The target is an SGNH hydrolase-type esterase domain-containing protein from Lachnospiraceae.

Target sequence: MLGPDRPLFVVTVRVPYVSWEEPNNKEIHAFTERSENTYLIDWYGRSEGHGEYFAGDGIHLTYEGSQAYVNGIKEVILEVYRDRYGGR

Starting nanobody, numbered sequentially like the target: QVQLAETGGGLVQPGGARTLSCAASESISSFDLMGWYRQAPGKPRELVAEIFGDGSTNYGDSLKGRFTISRDNAANTVNLQMNNLAPEDTALYYCNAIVIEGLRLDLYWGQGTQVTVSS

Computed backbone of the complex, before any changes:
Amino acid sequence: MLGPDRPLFVVTVRVPYVSWEEPNNKEIHAFTERSENTYLIDWYGRSEGHGEYFAGDGIHLTYEGSQAYVNGIKEVILEVYRDRYGGR
Amino acid sequence: QVQLAETGGGLVQPGGARTLSCAASESISSFDLMGWYRQAPGKPRELVAEIFGDGSTNYGDSLKGRFTISRDNAANTVNLQMNNLAPEDTALYYCNAIVIEGLRLDLYWGQGTQVTVSS
């Protein structure tokens, strides 16, 4: 559990061939821009051009994709920690 | 719940050396980040050193390469070697650890160990 100043993290999606991908990502971006203490983890952007991240169905993650997904999340969370709770 | 225990503090002469150790109640291989911070009277807490799960390290700007962080997997500790100690290094030294699961960050602190560099 985070302390009394609890950042919220929101992750964009990459789900090819569905109509709701773009409007959902647009709302995720707008929400983070208008919300205090809220941080974007841009999986959609980070996964652009990485066909190796996705299985044959284009939706489920490969091992490489799963590692990239988790590492992207950790990178953002650790950066916020350093800006907020560390000595930097 | 992770518990961290610092040892190795005490009184040391200027120019001396000291190793601090941070023992964890769970395997340190499960931590995304472990580190050492210090706080001297009247000053804010500052980063001394940190070591990531992949073994990479980062150091506070004011330390001039005198301090080294390392992991000892056999002892299940994260250690801080401090060399050429000076009165400005007098502080309460804290160990911390971070575990990230999904979108949740858990932050743990030890109780601290006092290092005093006397004239």

All structures and changes in binding described here are computed predictions, not measurements.

Would the nanobody bind more weakly or more strongly with valine in place of Ser56 and isoleucine in place of Leu105?

Prediction: Much more weakly, most likely, so the starting design remains the current lead. Ser56, in the binder's CDR2 loop, has no steady contact, while Leu105, in CDR3, packs against the target's Ile77 and Tyr81. Isoleucine branches closer to the backbone and may fit there less well, but the variant has no reliable pose to confirm this.

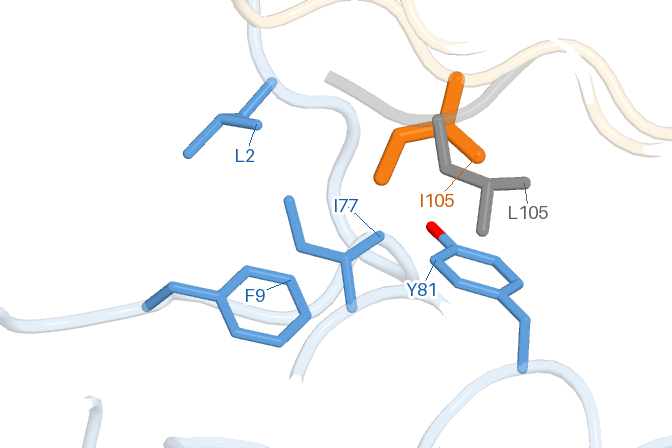
Isoleucine in place of Leu105 near the target's Ile77 and Tyr81, with the old side chain gray, the new one orange and target residues blue. Only one of the repeated predictions is pictured each time, with dashes for its possible hydrogen bonds; the text counts only contacts that most of the models share.

Is the nanobody a worse binder than the current lead with tryptophan in place of Asp32 and isoleucine in place of Leu105?

Prediction: Yes, it binds worse, and its placement is uncertain. The binder's Asp32, in CDR1, forms a salt bridge with the target's Lys74, which uncharged tryptophan cannot do. Isoleucine at position 105 has now appeared in two losing pairs, making it a suspect without isolating it.

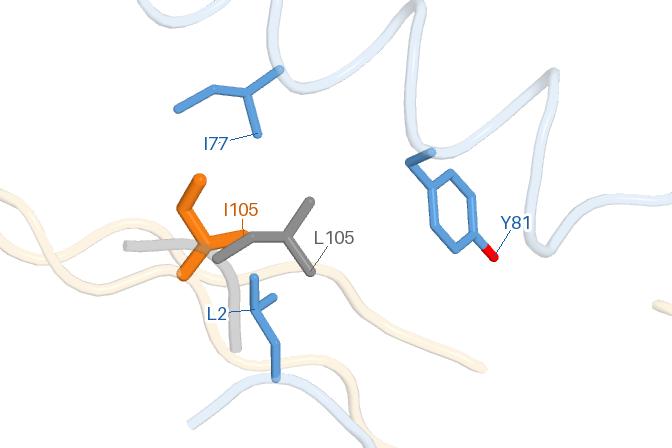
Isoleucine in place of Leu105, overlaid on the earlier pose beside the target's Leu2, Ile77 and Tyr81.

Are glutamine in place of Ile100 and tyrosine in place of Leu103 an upgrade for binding?

Prediction: No, they are a large downgrade. In the binder's CDR3, Ile100 rests on the target's Lys74, Ile77 and Leu78, and Leu103 on its Val11 and Ile73. No dependable pose emerges, but polar glutamine and bulky tyrosine may both be poor matches for this largely hydrophobic surface.

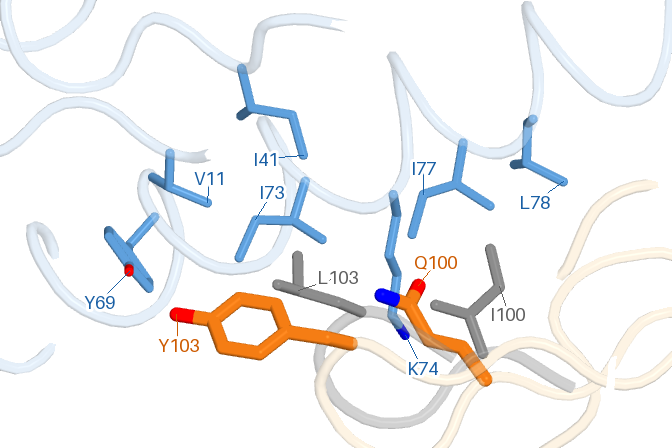
Glutamine in place of Ile100 and tyrosine in place of Leu103, overlaid on the earlier pose near the target's Val11, Ile73, Ile77 and Leu78.

Do tyrosine in place of Phe52 and arginine in place of Asp106 weaken the interaction?

Prediction: Yes, they weaken it greatly. The binder's Phe52, in CDR2, lies against the target's Leu78 and Arg82, whereas Asp106, in CDR3, has no lasting partner. An added hydroxyl might be hard to accommodate, or the charge reversal might disturb the loop. Without a trustworthy pose, the cause stays open.

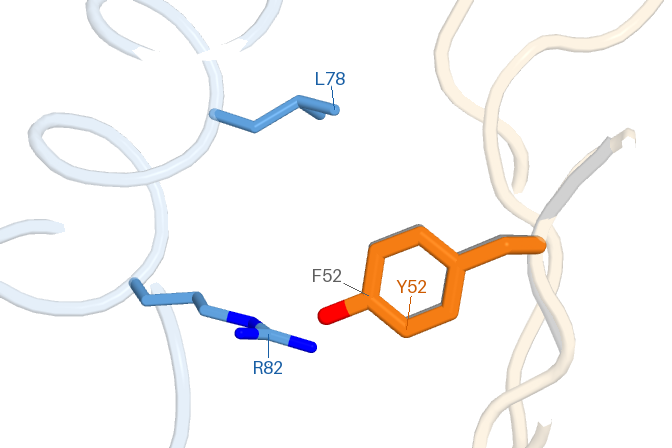
Tyrosine in place of Phe52, overlaid on the earlier pose by the target's Leu78 and Arg82.

With histidine in place of Gly102 and tryptophan in place of Asp106, how does the nanobody compare with the current lead?

Prediction: It binds far worse and cannot be placed with confidence. The binder's Gly102 only grazes the target's Ile73 and Ile77, and Asp106 makes no steady contact, so lost contacts explain little. Glycine may permit a tight CDR3 turn or leave room that a ring would crowd.

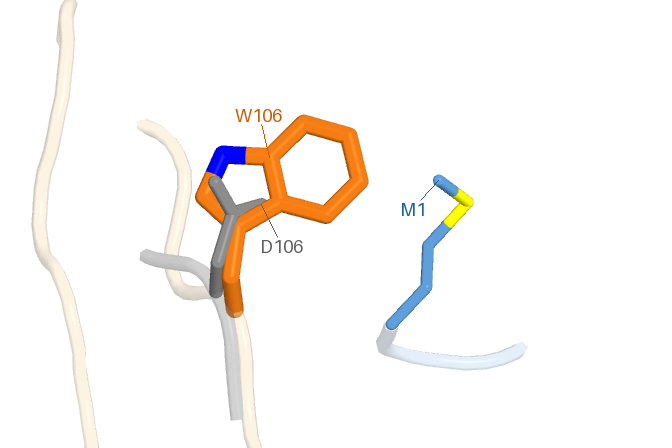
Tryptophan in place of Asp106, shown with the target's Met1.

Would valine in place of Asn58 and alanine in place of Ile100 make binding weaker or stronger?

Prediction: Much weaker, most likely. Asn58, in the binder's CDR2, merely brushes the target's Arg82 and Arg88. The variant's pose is unresolved, but the likelier cost is at position 100, where alanine's methyl group can hardly cover the target's Lys74, Ile77 and Leu78 as isoleucine does.

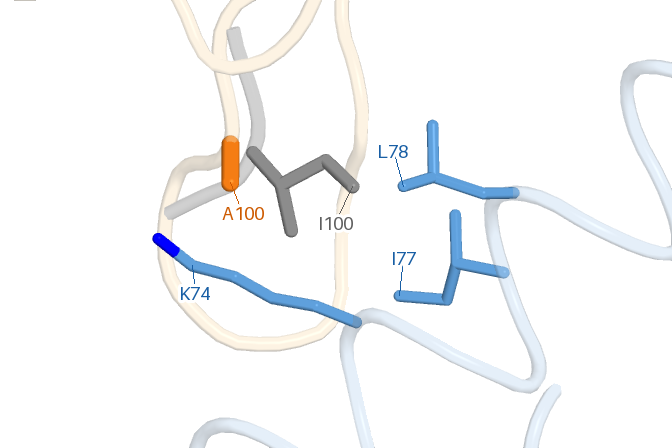
Alanine in place of Ile100, overlaid on the earlier pose against the target's Lys74, Ile77 and Leu78.

Is the nanobody a worse binder with tyrosine in place of Asp32 and lysine in place of Gly102?

Prediction: Yes, far worse, with no convincing pose. Tyrosine removes the charge that pairs with the target's Lys74, and lysine puts a long, charged chain where glycine skims the target's Ile73 and Ile77. Either could account for the loss.

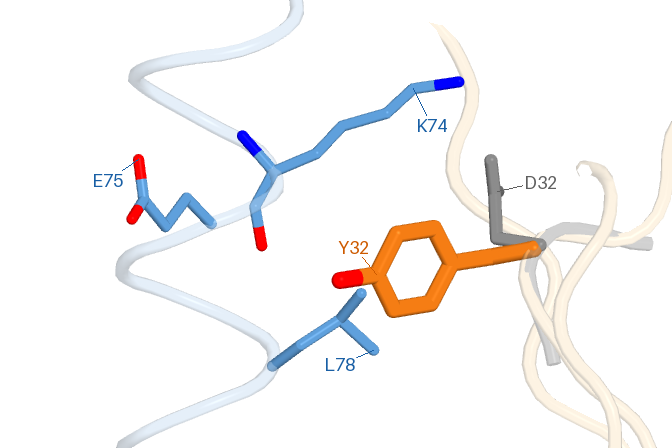
Tyrosine in place of Asp32, overlaid on the earlier pose near the target's Lys74, Glu75 and Leu78.

Are valine in place of Ile98 and asparagine in place of Asp106 an upgrade over the current lead?

Prediction: Yes, they are an upgrade, and this variant becomes the current lead, carrying both edits forward. In CDR3, Ile98 packs against the target's Leu78 and Tyr81, while the shorter valine keeps only Tyr81. Asparagine, like the aspartate before it, finds no steady partner, and the binder's Glu50 loses its salt bridge to the target's Arg82. The contacts therefore do not explain the gain, and neither edit can be credited alone.

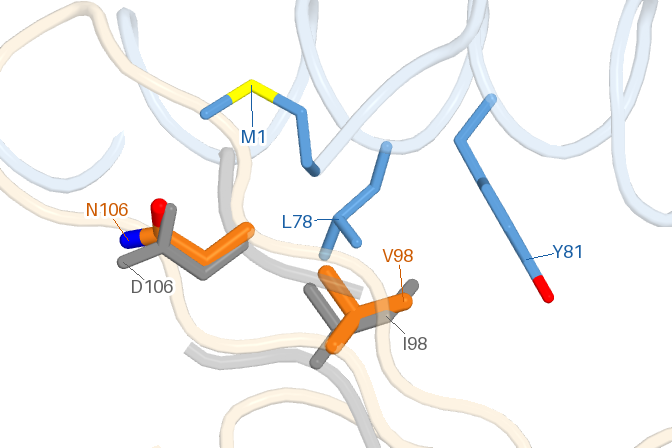
Valine in place of Ile98 and asparagine in place of Asp106, with the target's Met1, Leu78 and Tyr81.

Do glutamate in place of Asp32 and lysine in place of Leu105 weaken the interaction?

Prediction: Yes, severely, and no reliable pose remains. Glutamate retains the charge that pairs with the target's Lys74, though on a longer arm. Lysine seems the harsher edit, bringing a charge to where the current lead's Leu105 nestles among the target's Leu2, Ile77 and Tyr81.

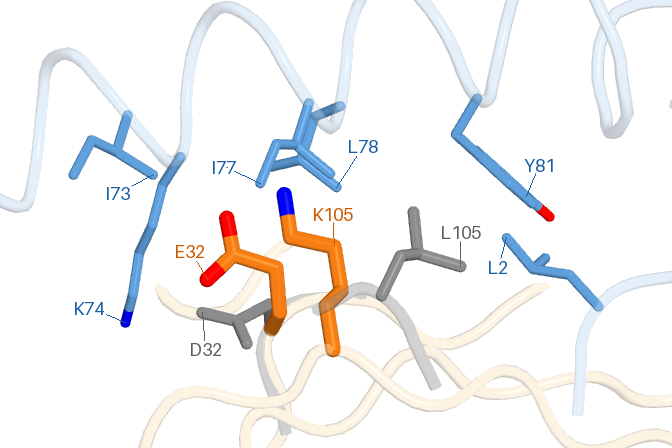
Glutamate in place of Asp32 and lysine in place of Leu105, overlaid on the earlier pose near the target's Leu2, Lys74, Ile77 and Tyr81.

Following glycine in place of Leu33 and proline in place of Arg104, how does binding compare with that of the current lead?

Prediction: It is far worse, and the pose is uncertain. The binder's Leu33, in CDR1, contacts the target's Leu78 and Tyr81, and glycine has no side chain to offer them. Arg104, in CDR3, sits near the target's like-charged Arg6. Proline removes that possible repulsion but also restricts the backbone, which may distort the loop.

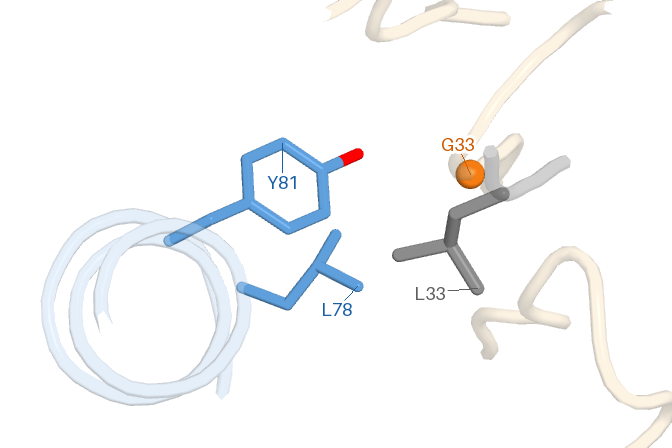
Glycine in place of Leu33, beside the target's Leu78 and Tyr81.

Would the nanobody bind more weakly or more strongly with alanine in place of Leu33 and arginine in place of Ile100?

Prediction: Much more weakly, most likely. Both original side chains touch the target's Leu78. Alanine probably leaves a gap there, while arginine brings positive charge to a site formed by the target's Ile77, Leu78 and already positive Lys74. There is no firm pose in which to check either idea.

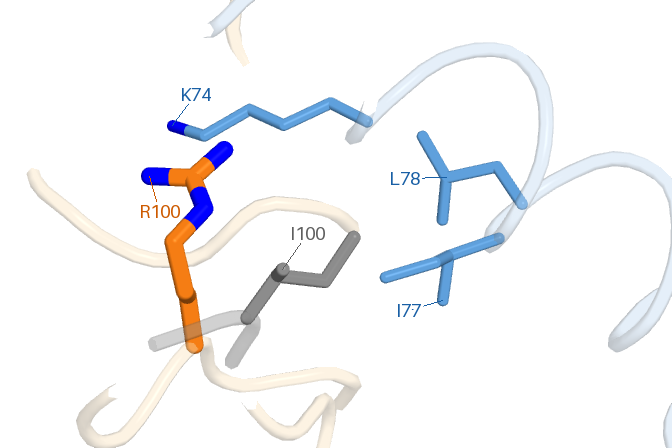
Arginine in place of Ile100, overlaid on the earlier pose by the target's Lys74, Ile77 and Leu78.

Is the nanobody a worse binder with glycine in place of Asn96 and glutamine in place of Arg104?

Prediction: Yes, much worse, and it has no dependable placement. Asn96, at the base of the binder's CDR3, hydrogen-bonds to the target's Tyr81, and glycine gives up that side chain. Any benefit from removing the positive charge near the target's Arg6 is evidently too small to rescue the pair.

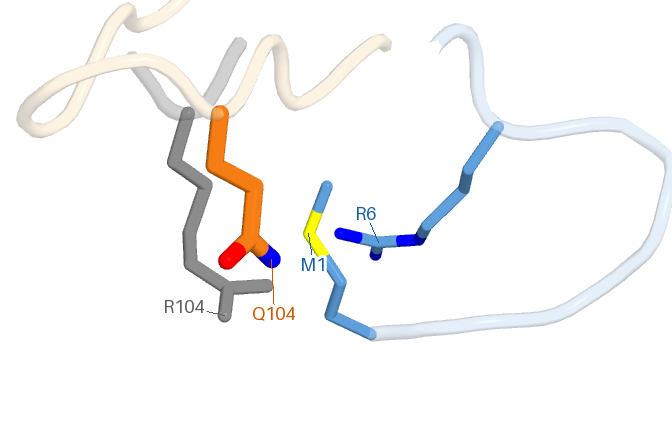
Glutamine in place of Arg104, near the target's Met1 and Arg6.

Are lysine in place of Asn58 and valine in place of Leu105 an upgrade for binding?

Prediction: No, they are a steep downgrade, with the pose left in doubt. Asn58 has no steady contact in the current lead. Valine is shorter than leucine and may fall short of the target's Leu2, Ile77 and Tyr81. Like isoleucine, it also branches next to the backbone, a shape this site may tolerate poorly.

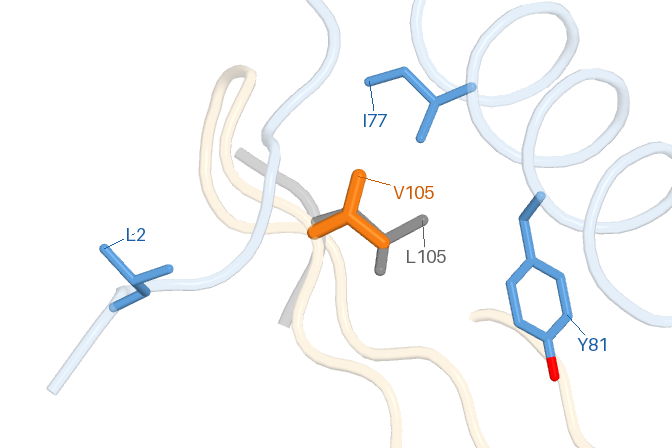
Valine in place of Leu105, with the target's Leu2, Ile77 and Tyr81.

Do leucine in place of Ile100 and threonine in place of Arg104 weaken the interaction?

Prediction: Yes, sharply, and no credible pose emerges. Leucine matches isoleucine in size and hydrophobicity, and threonine removes a like charge near the target's Arg6, so simple chemistry gives little warning. The fit against the target's Lys74, Ile77 and Leu78 may depend on exact shape, or Arg104 may have a role its contacts do not reveal.

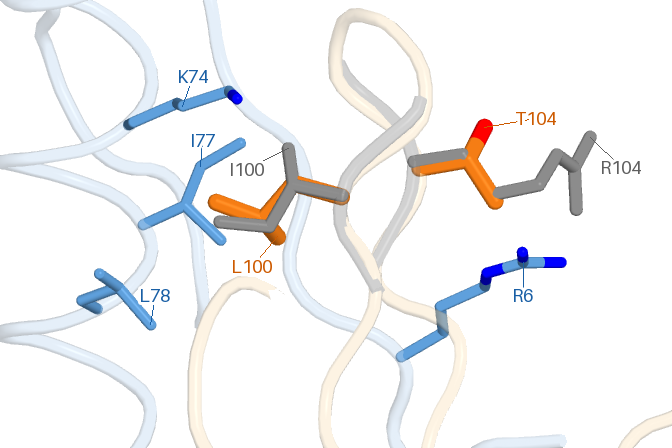
Leucine in place of Ile100 and threonine in place of Arg104, overlaid on the earlier pose near the target's Arg6, Lys74, Ile77 and Leu78.

With tyrosine in place of Phe52 and tyrosine in place of Ile100, how does the nanobody compare with the current lead?

Prediction: It binds far worse. Both original residues press on the target's Leu78, with Phe52 also reaching its Arg82 and Ile100 its Lys74 and Ile77. The new pose is unreliable, but added bulk and two hydroxyls could plausibly spoil this packing.

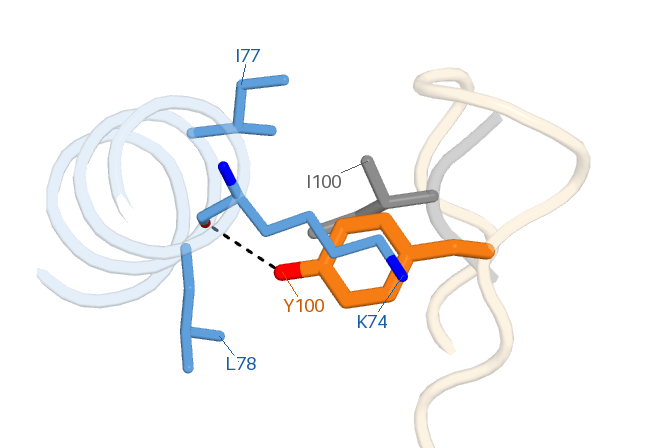
Tyrosine in place of Ile100, by the target's Lys74, Ile77 and Leu78.

Would isoleucine in place of Phe52 and methionine in place of Leu105 make binding weaker or stronger?

Prediction: Stronger, most likely, and both edits join the current lead. Methionine keeps leucine's contacts with the target's Ile77 and Tyr81 and trades its Leu2 for Pro7. Ile52 loses the ring's packing on the target's Leu78 and only grazes Arg82. Meanwhile, the binder's Glu50 regains its salt bridge to Arg82, and Val98 now reaches Leu78. A smaller residue at position 52 may let these neighbors settle in, and flexible, unbranched methionine may mold better to its site, but their contributions cannot be separated.

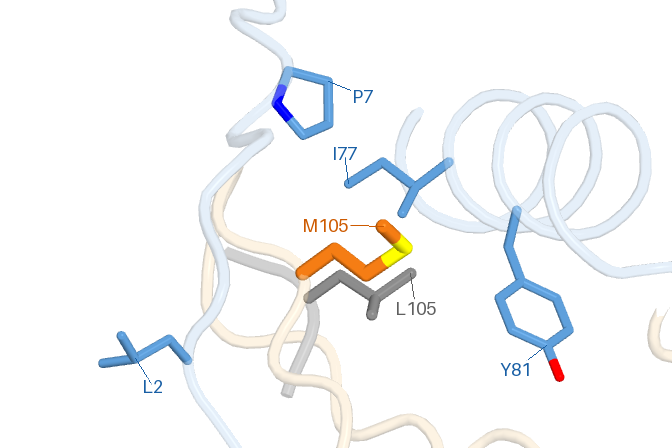
Methionine in place of Leu105, among the target's Leu2, Pro7, Ile77 and Tyr81.

Is the nanobody a worse binder than the current lead with leucine in place of Ile100 and serine in place of Arg104?

Prediction: Yes, far worse. Leucine still packs against the target's Lys74, Ile77 and Leu78, and serine, with no steady contact, removes the like charge near its Arg6. These contacts do not explain the loss. Leucine at position 100 has only appeared alongside a replacement of Arg104, so either edit could be responsible.

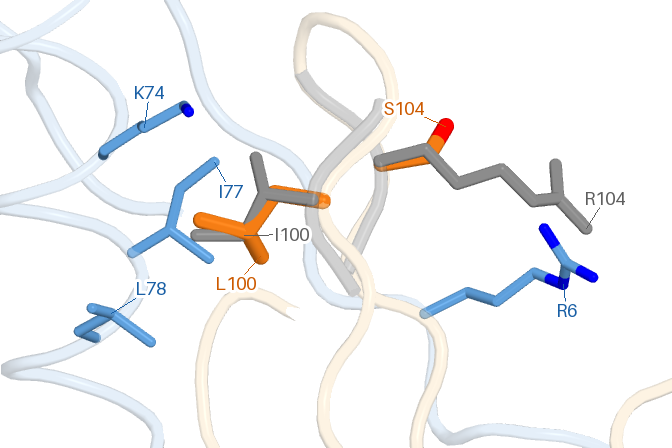
Leucine in place of Ile100 and serine in place of Arg104, with the target's Arg6, Lys74, Ile77 and Leu78.

Are aspartate in place of Leu103 and glutamine in place of Leu107 an upgrade over the current lead?

Prediction: No, they are a major downgrade, without a reliable pose. In the binder's CDR3, Leu103 sits against the target's Phe9, Val11 and Ile73, and Leu107 against its Tyr81 and Tyr85. Burying charged or polar groups on these hydrophobic patches would probably cost them water with little in return.

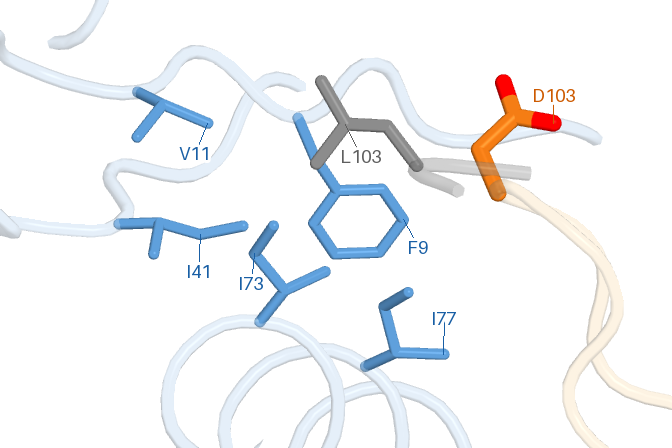
Aspartate in place of Leu103, near the target's Phe9, Val11, Ile41, Ile73 and Ile77.

The best design overall comes from round 16 and carries Ile52, Val98, Met105 and Asn106. It is predicted to bind far better than the starting nanobody, with moderate confidence in the modelled interface.

Final sequence: QVQLAETGGGLVQPGGARTLSCAASESISSFDLMGWYRQAPGKPRELVAEIIGDGSTNYGDSLKGRFTISRDNAANTVNLQMNNLAPEDTALYYCNAVVIEGLRMNLYWGQGTQVTVSS

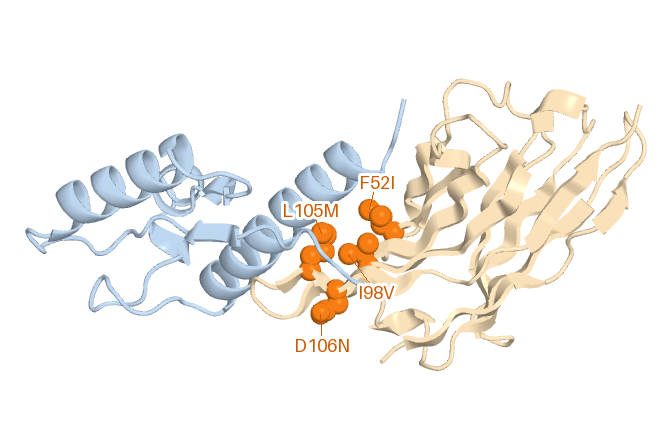
The whole final complex, with the target pale blue, the binder pale orange and side chains that differ from the start as orange spheres.

The predictions favor a binder that covers the target's helical face around Ile77, Leu78 and Tyr81 with aliphatic side chains. The binder's Leu33, Val98, Ile100 and Met105 do this, while Leu103 extends to the target's Phe9, Val11 and Ile73, and Leu107 rests on its Tyr81 and Tyr85. Polar contacts complete the interface: the binder's Asp32 and Glu50 pair with the target's Lys74 and Arg82, and its Asn96 and framework Tyr37 hydrogen-bond to the target's Tyr81, with Tyr37 also bonding to the backbone of Tyr85.

Because every edit comes in a pair, lessons about single positions remain inferences. On the binder, the predictions favor keeping Asp32, Asn96, Ile100, Gly102 and even Arg104, despite its like-charged neighbor. They disfavor shrinking Leu33, putting tyrosine at position 52 or isoleucine or valine at 105, and adding charged, polar or bulky groups at the hydrophobic CDR3 positions 100, 103, 105 and 107.